Reading an antibody interface on an HPt domain

The target is an HPt domain-containing protein from Gammaproteobacteria, and the binder is an antibody Fv. The site is a mostly helical surface that mixes nonpolar patches with polar and charged side chains.

Target sequence: MMESSEQRIAALFKSYRDDLPVRIHDLESKWEELKRGWNLPCAAEFDIACHNIAGSAPTFDLPEIGEAARVVERDIKALINGEADFNSAKVNEIDVKMHALRNSLKSSLG

Starting design: VH: EVQLVESGGGLVQPGGSLRLSCAASGFTIRDNIMHWVRQAPGKGLEWVGLILPERGATIYDPKFQDRATISADNSKNTAYLQMNSLRAEDTAVYYCARQELFAILYWGQGTLVTVSS VL: DIQMTQSPSSLSASVGDRVTITCRASRDISKFLNWYQQKPGKAPKVLIYYANRLQEGVPSRFSGSGSGTDYTLTISSLQPEDFATYYCLQYRGGLWTFGQGTKVEIK

Binder residues carry H: or L: for the heavy or light chain, and target residues have no prefix. Numbering is sequential along each chain. All structures and binding changes here are computed predictions, not measurements. Each design is compared with the template, the best design so far.

With H:Asp31Ser and L:Gly93Ala engineered in, the target is predicted to find the binder a much looser partner. H:Ser31 keeps the hydrogen bonds to His51 and Asn52 but stops packing against Asn52, while L:Ala93 keeps the backbone hydrogen bond to Asp61. L:Arg92 gains a salt bridge to Asp61, but H:Leu101 leaves Pro58 and Gly66. Lost packing may explain the drop, though neither substitution can be singled out.

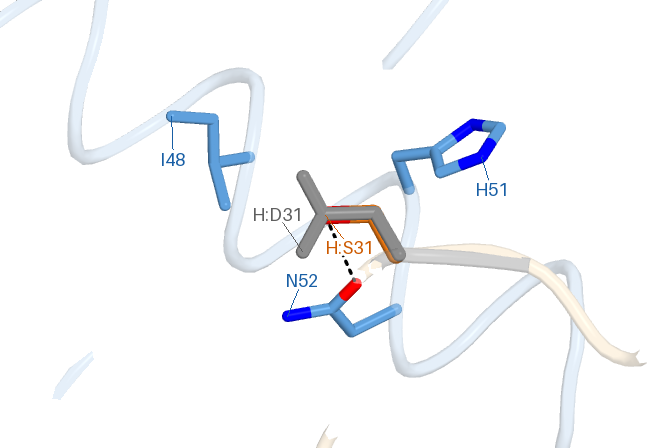
H:Asp31Ser near Ile48, His51 and Asn52, with the old side chain gray, the new one orange and the target blue. These views use one predicted model apiece and draw its polar contacts as dashes; the discussion ignores those that don't recur across predictions.

Assuming the binder acquires H:Asn32Leu, the modelled complex is far less stable. Asparagine hydrogen-bonds to His51, whereas leucine can only lean on it. Neighboring H:Asp31 also loses its hydrogen bonds to His51 and Asn52, suggesting that the asparagine supports a small polar network.

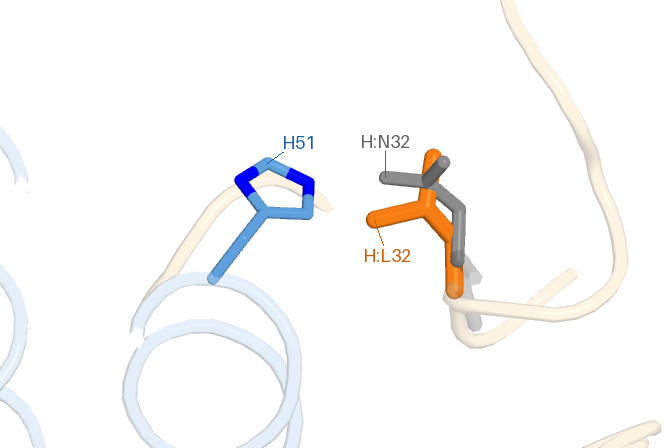
H:Asn32Leu beside His51.

If L:Tyr50Asp is made, predicted binding is much poorer. The tyrosine rests against Pro63, and the variant has no reliable placement on the target. A short carboxylate is probably a poor replacement for a ring covering proline, especially near acidic Glu67.

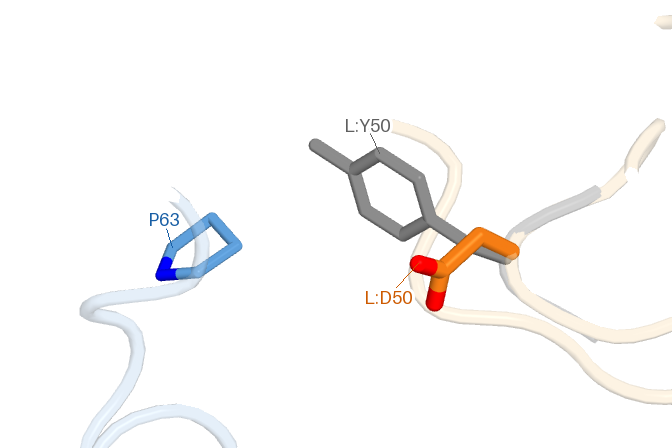
L:Tyr50Asp near Pro63, overlaid on the template's pose.

Following H:Phe102Met, predicted affinity increases. Methionine touches Pro58, Pro63 and Glu67, just as phenylalanine does, while H:Ile33 loses contact with Ser56. The contacts do not explain the gain, though a flexible side chain may fit this patch more comfortably. This design becomes the template.

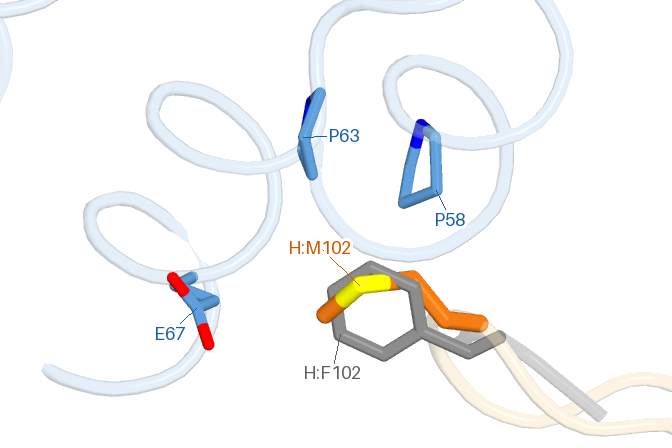
H:Phe102Met among Pro58, Pro63 and Glu67.

Relative to the template, H:Leu52Ile makes a far poorer binder in the model. Leucine sits against Phe60, but with isoleucine the binding pose becomes uncertain. Both are equally nonpolar, so shape is the likely issue: isoleucine branches closer to the backbone.

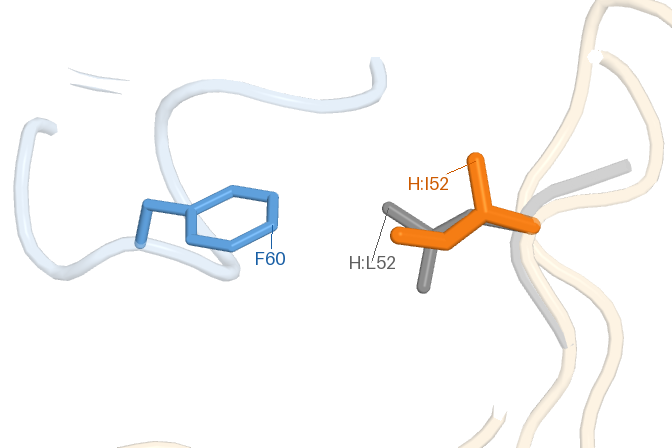
H:Leu52Ile near Phe60, overlaid on the template's pose.

Given H:Arg98Ile and L:Arg53Phe, the model expects sharply diminished binding. H:Arg98 only grazes His51, while L:Arg53 forms a salt bridge with Glu67, and neither replacement holds a steady contact. H:Leu101 picks up Ala54, but both it and H:Met102 lose Glu67. The broken salt bridge is a plausible cause, although the two substitutions are not separated.

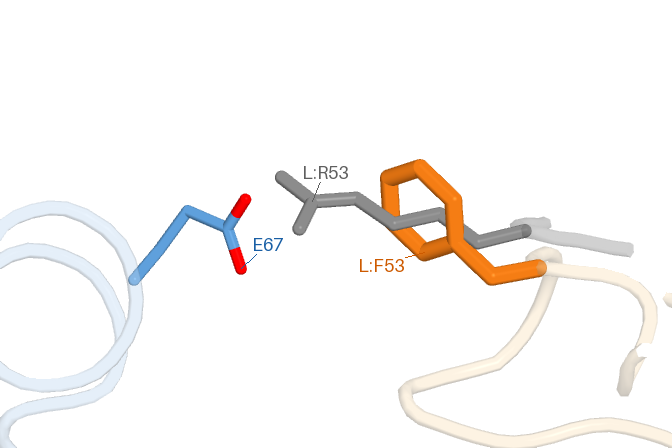
L:Arg53Phe beside Glu67.

With L:Phe32Leu built in, the target should find an essentially unchanged partner, according to the prediction. Leucine covers Asp61 and Pro63 as phenylalanine does, so an aromatic ring seems unnecessary here. The template stays as it is.

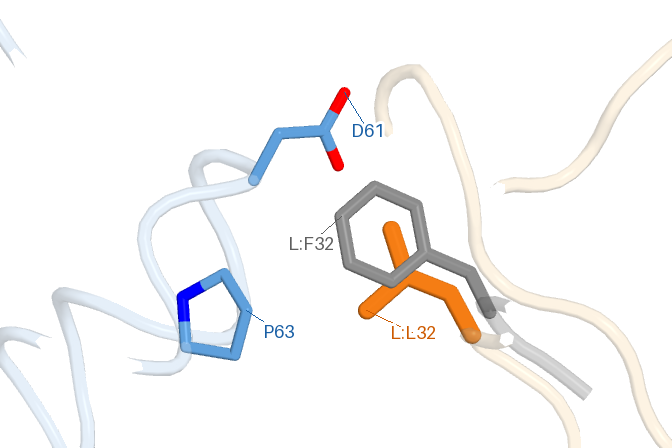
L:Phe32Leu against Asp61 and Pro63.

Once the binder acquires H:Glu54Leu, the computed complex is less stable. Glutamate forms a salt bridge with Arg23 and lies against Asn52, while leucine meets Asp19 and Val22 in a shifted pose. New contacts appear, including a salt bridge from H:Arg30 to Asp26, but H:Asp31 and H:Asn32 lose their hydrogen bonds to His51. The new arrangement apparently does not repay those losses.

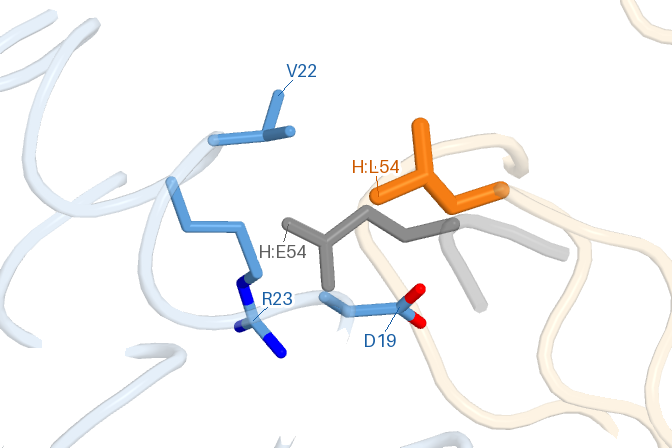
H:Glu54Leu near Asp19, Val22 and Arg23, with the template overlaid on the new pose.

If L:Gly93Pro is made, binding is predicted to be far poorer. The glycine backbone hydrogen-bonds to Asp61, and the proline variant finds no dependable pose. Proline lacks an amide hydrogen and restricts the backbone, either of which could disrupt this contact.

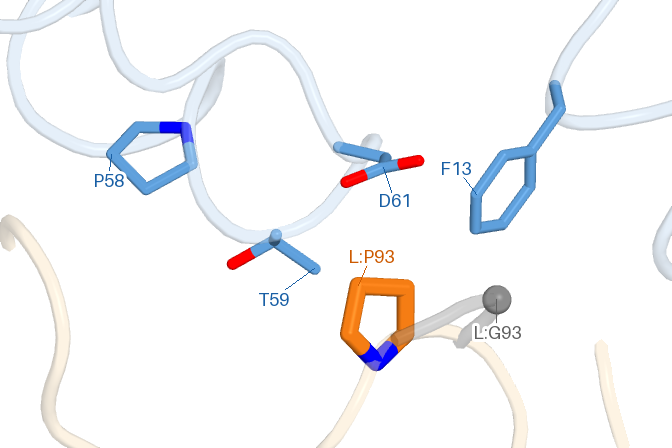
L:Gly93Pro near Phe13, Pro58, Thr59 and Asp61.

Computed affinity rises following H:Arg55Leu together with L:Phe32Leu. The arginine hydrogen-bonds to Ser15, pairs with Asp19 and rests on Tyr16, but it also sits near the like charge of Arg23. H:Leu55 gives up the polar contacts, removes that repulsion and nestles against Tyr16 and Phe60, while H:Ile33 gains Gly55. L:Leu32 again covers Asp61 and Pro63. Since it was neutral alone, H:Arg55Leu probably supplies the gain by suiting the aromatic patch. Both substitutions enter the template.

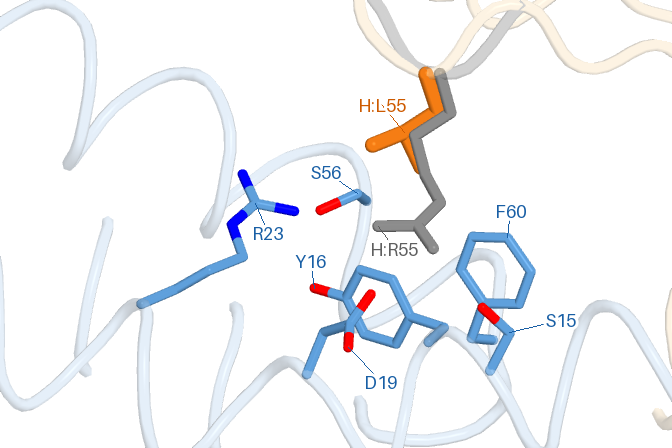
H:Arg55Leu among Ser15, Tyr16, Asp19, Arg23, Ser56 and Phe60.

Compared with this template, L:Leu32Tyr gives a much weaker predicted binder. Tyrosine adds a hydrogen bond to Asp61 but abandons Pro63, and the heavy chain loses packing at Gly55, Gly66 and Arg70. Because phenylalanine is tolerated here, the hydroxyl is the likelier problem than the ring.

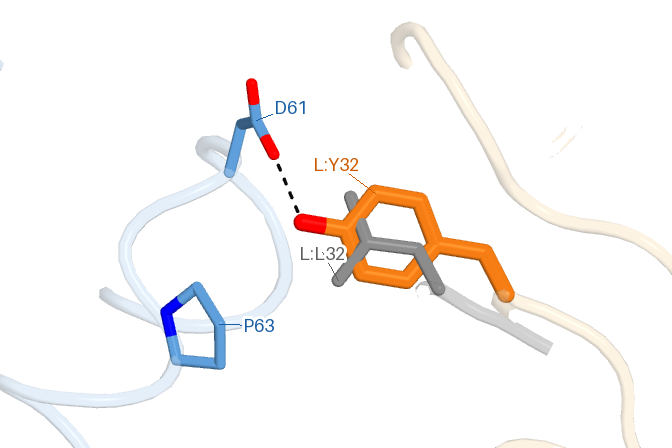
L:Leu32Tyr beside Asp61 and Pro63.

Given H:Arg98Lys and L:Tyr50Arg, the model expects greatly reduced binding. H:Lys98 loses the arginine's glancing touch on His51, while L:Arg50 still reaches Pro63 but gains no salt bridge to the nearby glutamates. Heavy-chain packing at Gly55, Gly66 and Arg70 also disappears. Either substitution could be responsible.

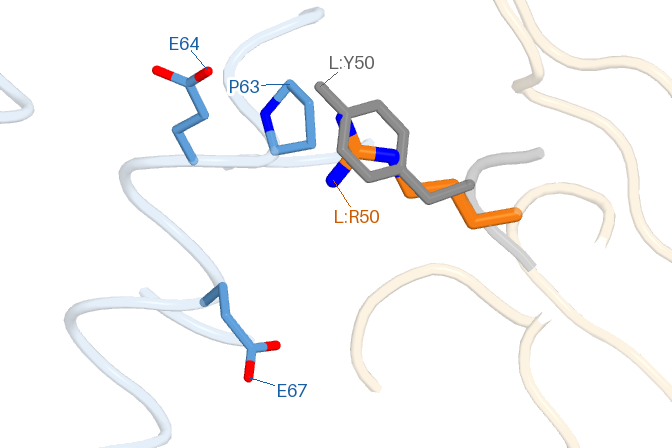
L:Tyr50Arg near Pro63, Glu64 and Glu67.

With H:Glu54Asp engineered in, the target is predicted to meet a far looser partner. Aspartate keeps the charge but loses the Arg23 salt bridge and only brushes Asn52. H:Asp31 also loses its hydrogen bond to Asn52. Together with the leucine result, this suggests that the position needs both charge and reach.

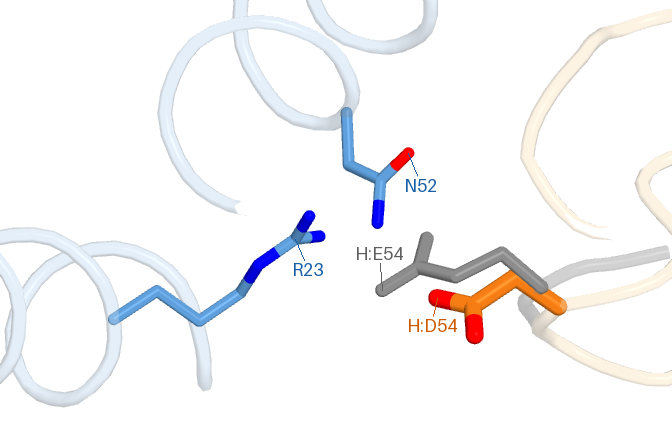
H:Glu54Asp near Arg23 and Asn52.

Assuming the binder takes on L:Tyr49Ala and L:Gly93Pro, the modelled complex is much less stable. The framework tyrosine scarcely contacts Glu67, the glycine bonds to Asp61, and the variant has no trustworthy pose. The proline had this effect alone, so little can be learned about the alanine.

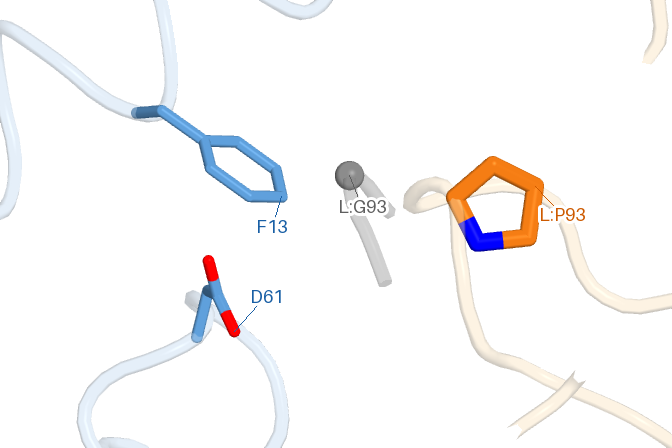
L:Gly93Pro near Phe13 and Asp61.

If L:Tyr50Phe and L:Arg92Leu are made, the prediction is for poorer binding. L:Phe50 still covers Pro63, and L:Leu92 skims Asp61 as the arginine does. The contacts leave the decline unexplained, though the missing hydroxyl or positive charge could matter beside this acidic surface.

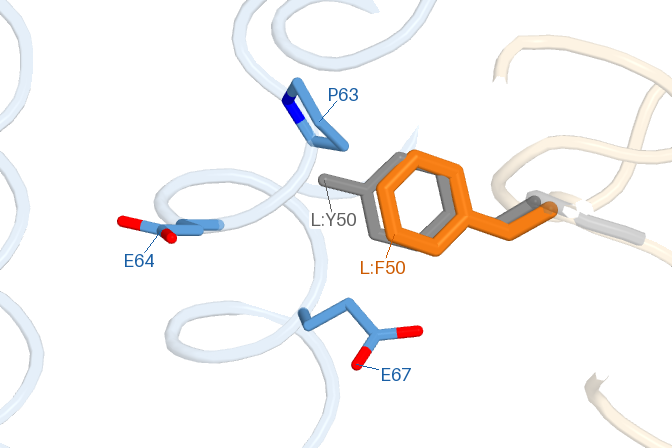
L:Tyr50Phe near Pro63, Glu64 and Glu67.

Following H:Leu101Phe, predicted affinity increases. Phenylalanine meets the same residues as leucine: Ala54, Gly66, Glu67 and Arg70. Its broader ring may better fill the space left by the small alanine and glycine. H:Gln99 gains a hydrogen bond to the Gly55 backbone and H:Asp31 reaches Ile48, although H:Glu100 now lies near the like charge of Glu73. The substitution is kept.

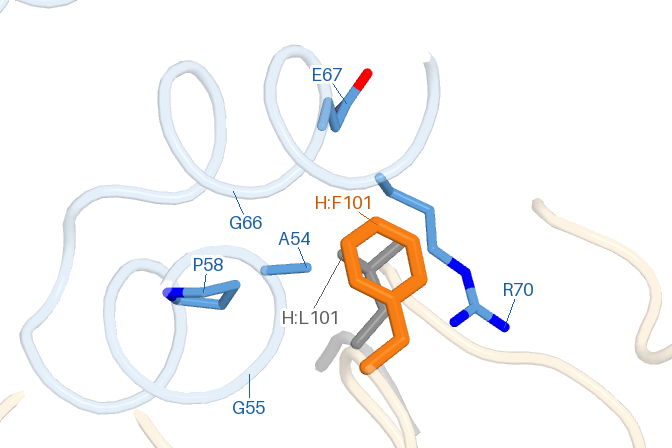
H:Leu101Phe among Ala54, Gly55, Pro58, Gly66, Glu67 and Arg70.

The best design overall carries H:Arg55Leu, H:Leu101Phe, H:Phe102Met and L:Phe32Leu. It is predicted to bind far better than the starting design, with a confidently modelled interface.

Final design: VH: EVQLVESGGGLVQPGGSLRLSCAASGFTIRDNIMHWVRQAPGKGLEWVGLILPELGATIYDPKFQDRATISADNSKNTAYLQMNSLRAEDTAVYYCARQEFMAILYWGQGTLVTVSS VL: DIQMTQSPSSLSASVGDRVTITCRASRDISKLLNWYQQKPGKAPKVLIYYANRLQEGVPSRFSGSGSGTDYTLTISSLQPEDFATYYCLQYRGGLWTFGQGTKVEIK

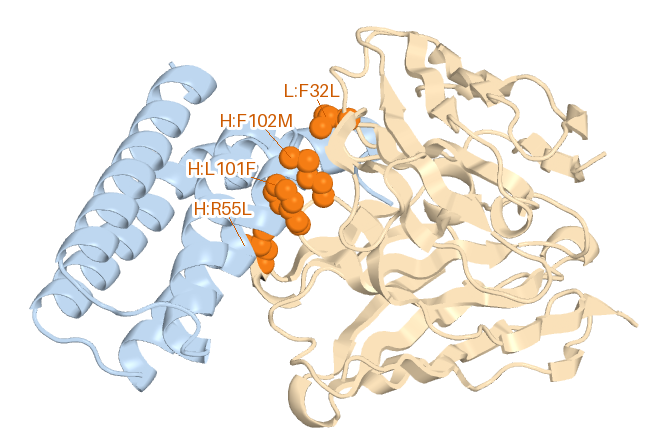
The final complex, with the target pale blue, the binder pale orange and the changed side chains as orange spheres.

On this target, the predictions favor well-fitted nonpolar side chains held between polar anchors. The Tyr16 and Phe60 patch suits leucines at H:52 and H:55. The surface around Ala54 and Gly66 prefers phenylalanine at H:101, and Pro58 and Pro63 suit methionine at H:102. Pro63 is also covered by leucine or phenylalanine at L:32 and tyrosine at L:50.

The favored anchors are H:Asp31 and H:Asn32 at His51 and Asn52, H:Glu54 at Arg23, L:Arg53 at Glu67 and the L:Gly93 backbone at Asp61, though the evidence for H:Asp31 and L:Arg53 comes from paired substitutions. H:Gln99 at Thr59 and H:Glu100 at Arg70 persist but are untested. The predictions argue against positive charge at H:55, a shorter or uncharged side chain at H:54, leucine at H:32, isoleucine at H:52, tyrosine at L:32, aspartate at L:50 and proline at L:93.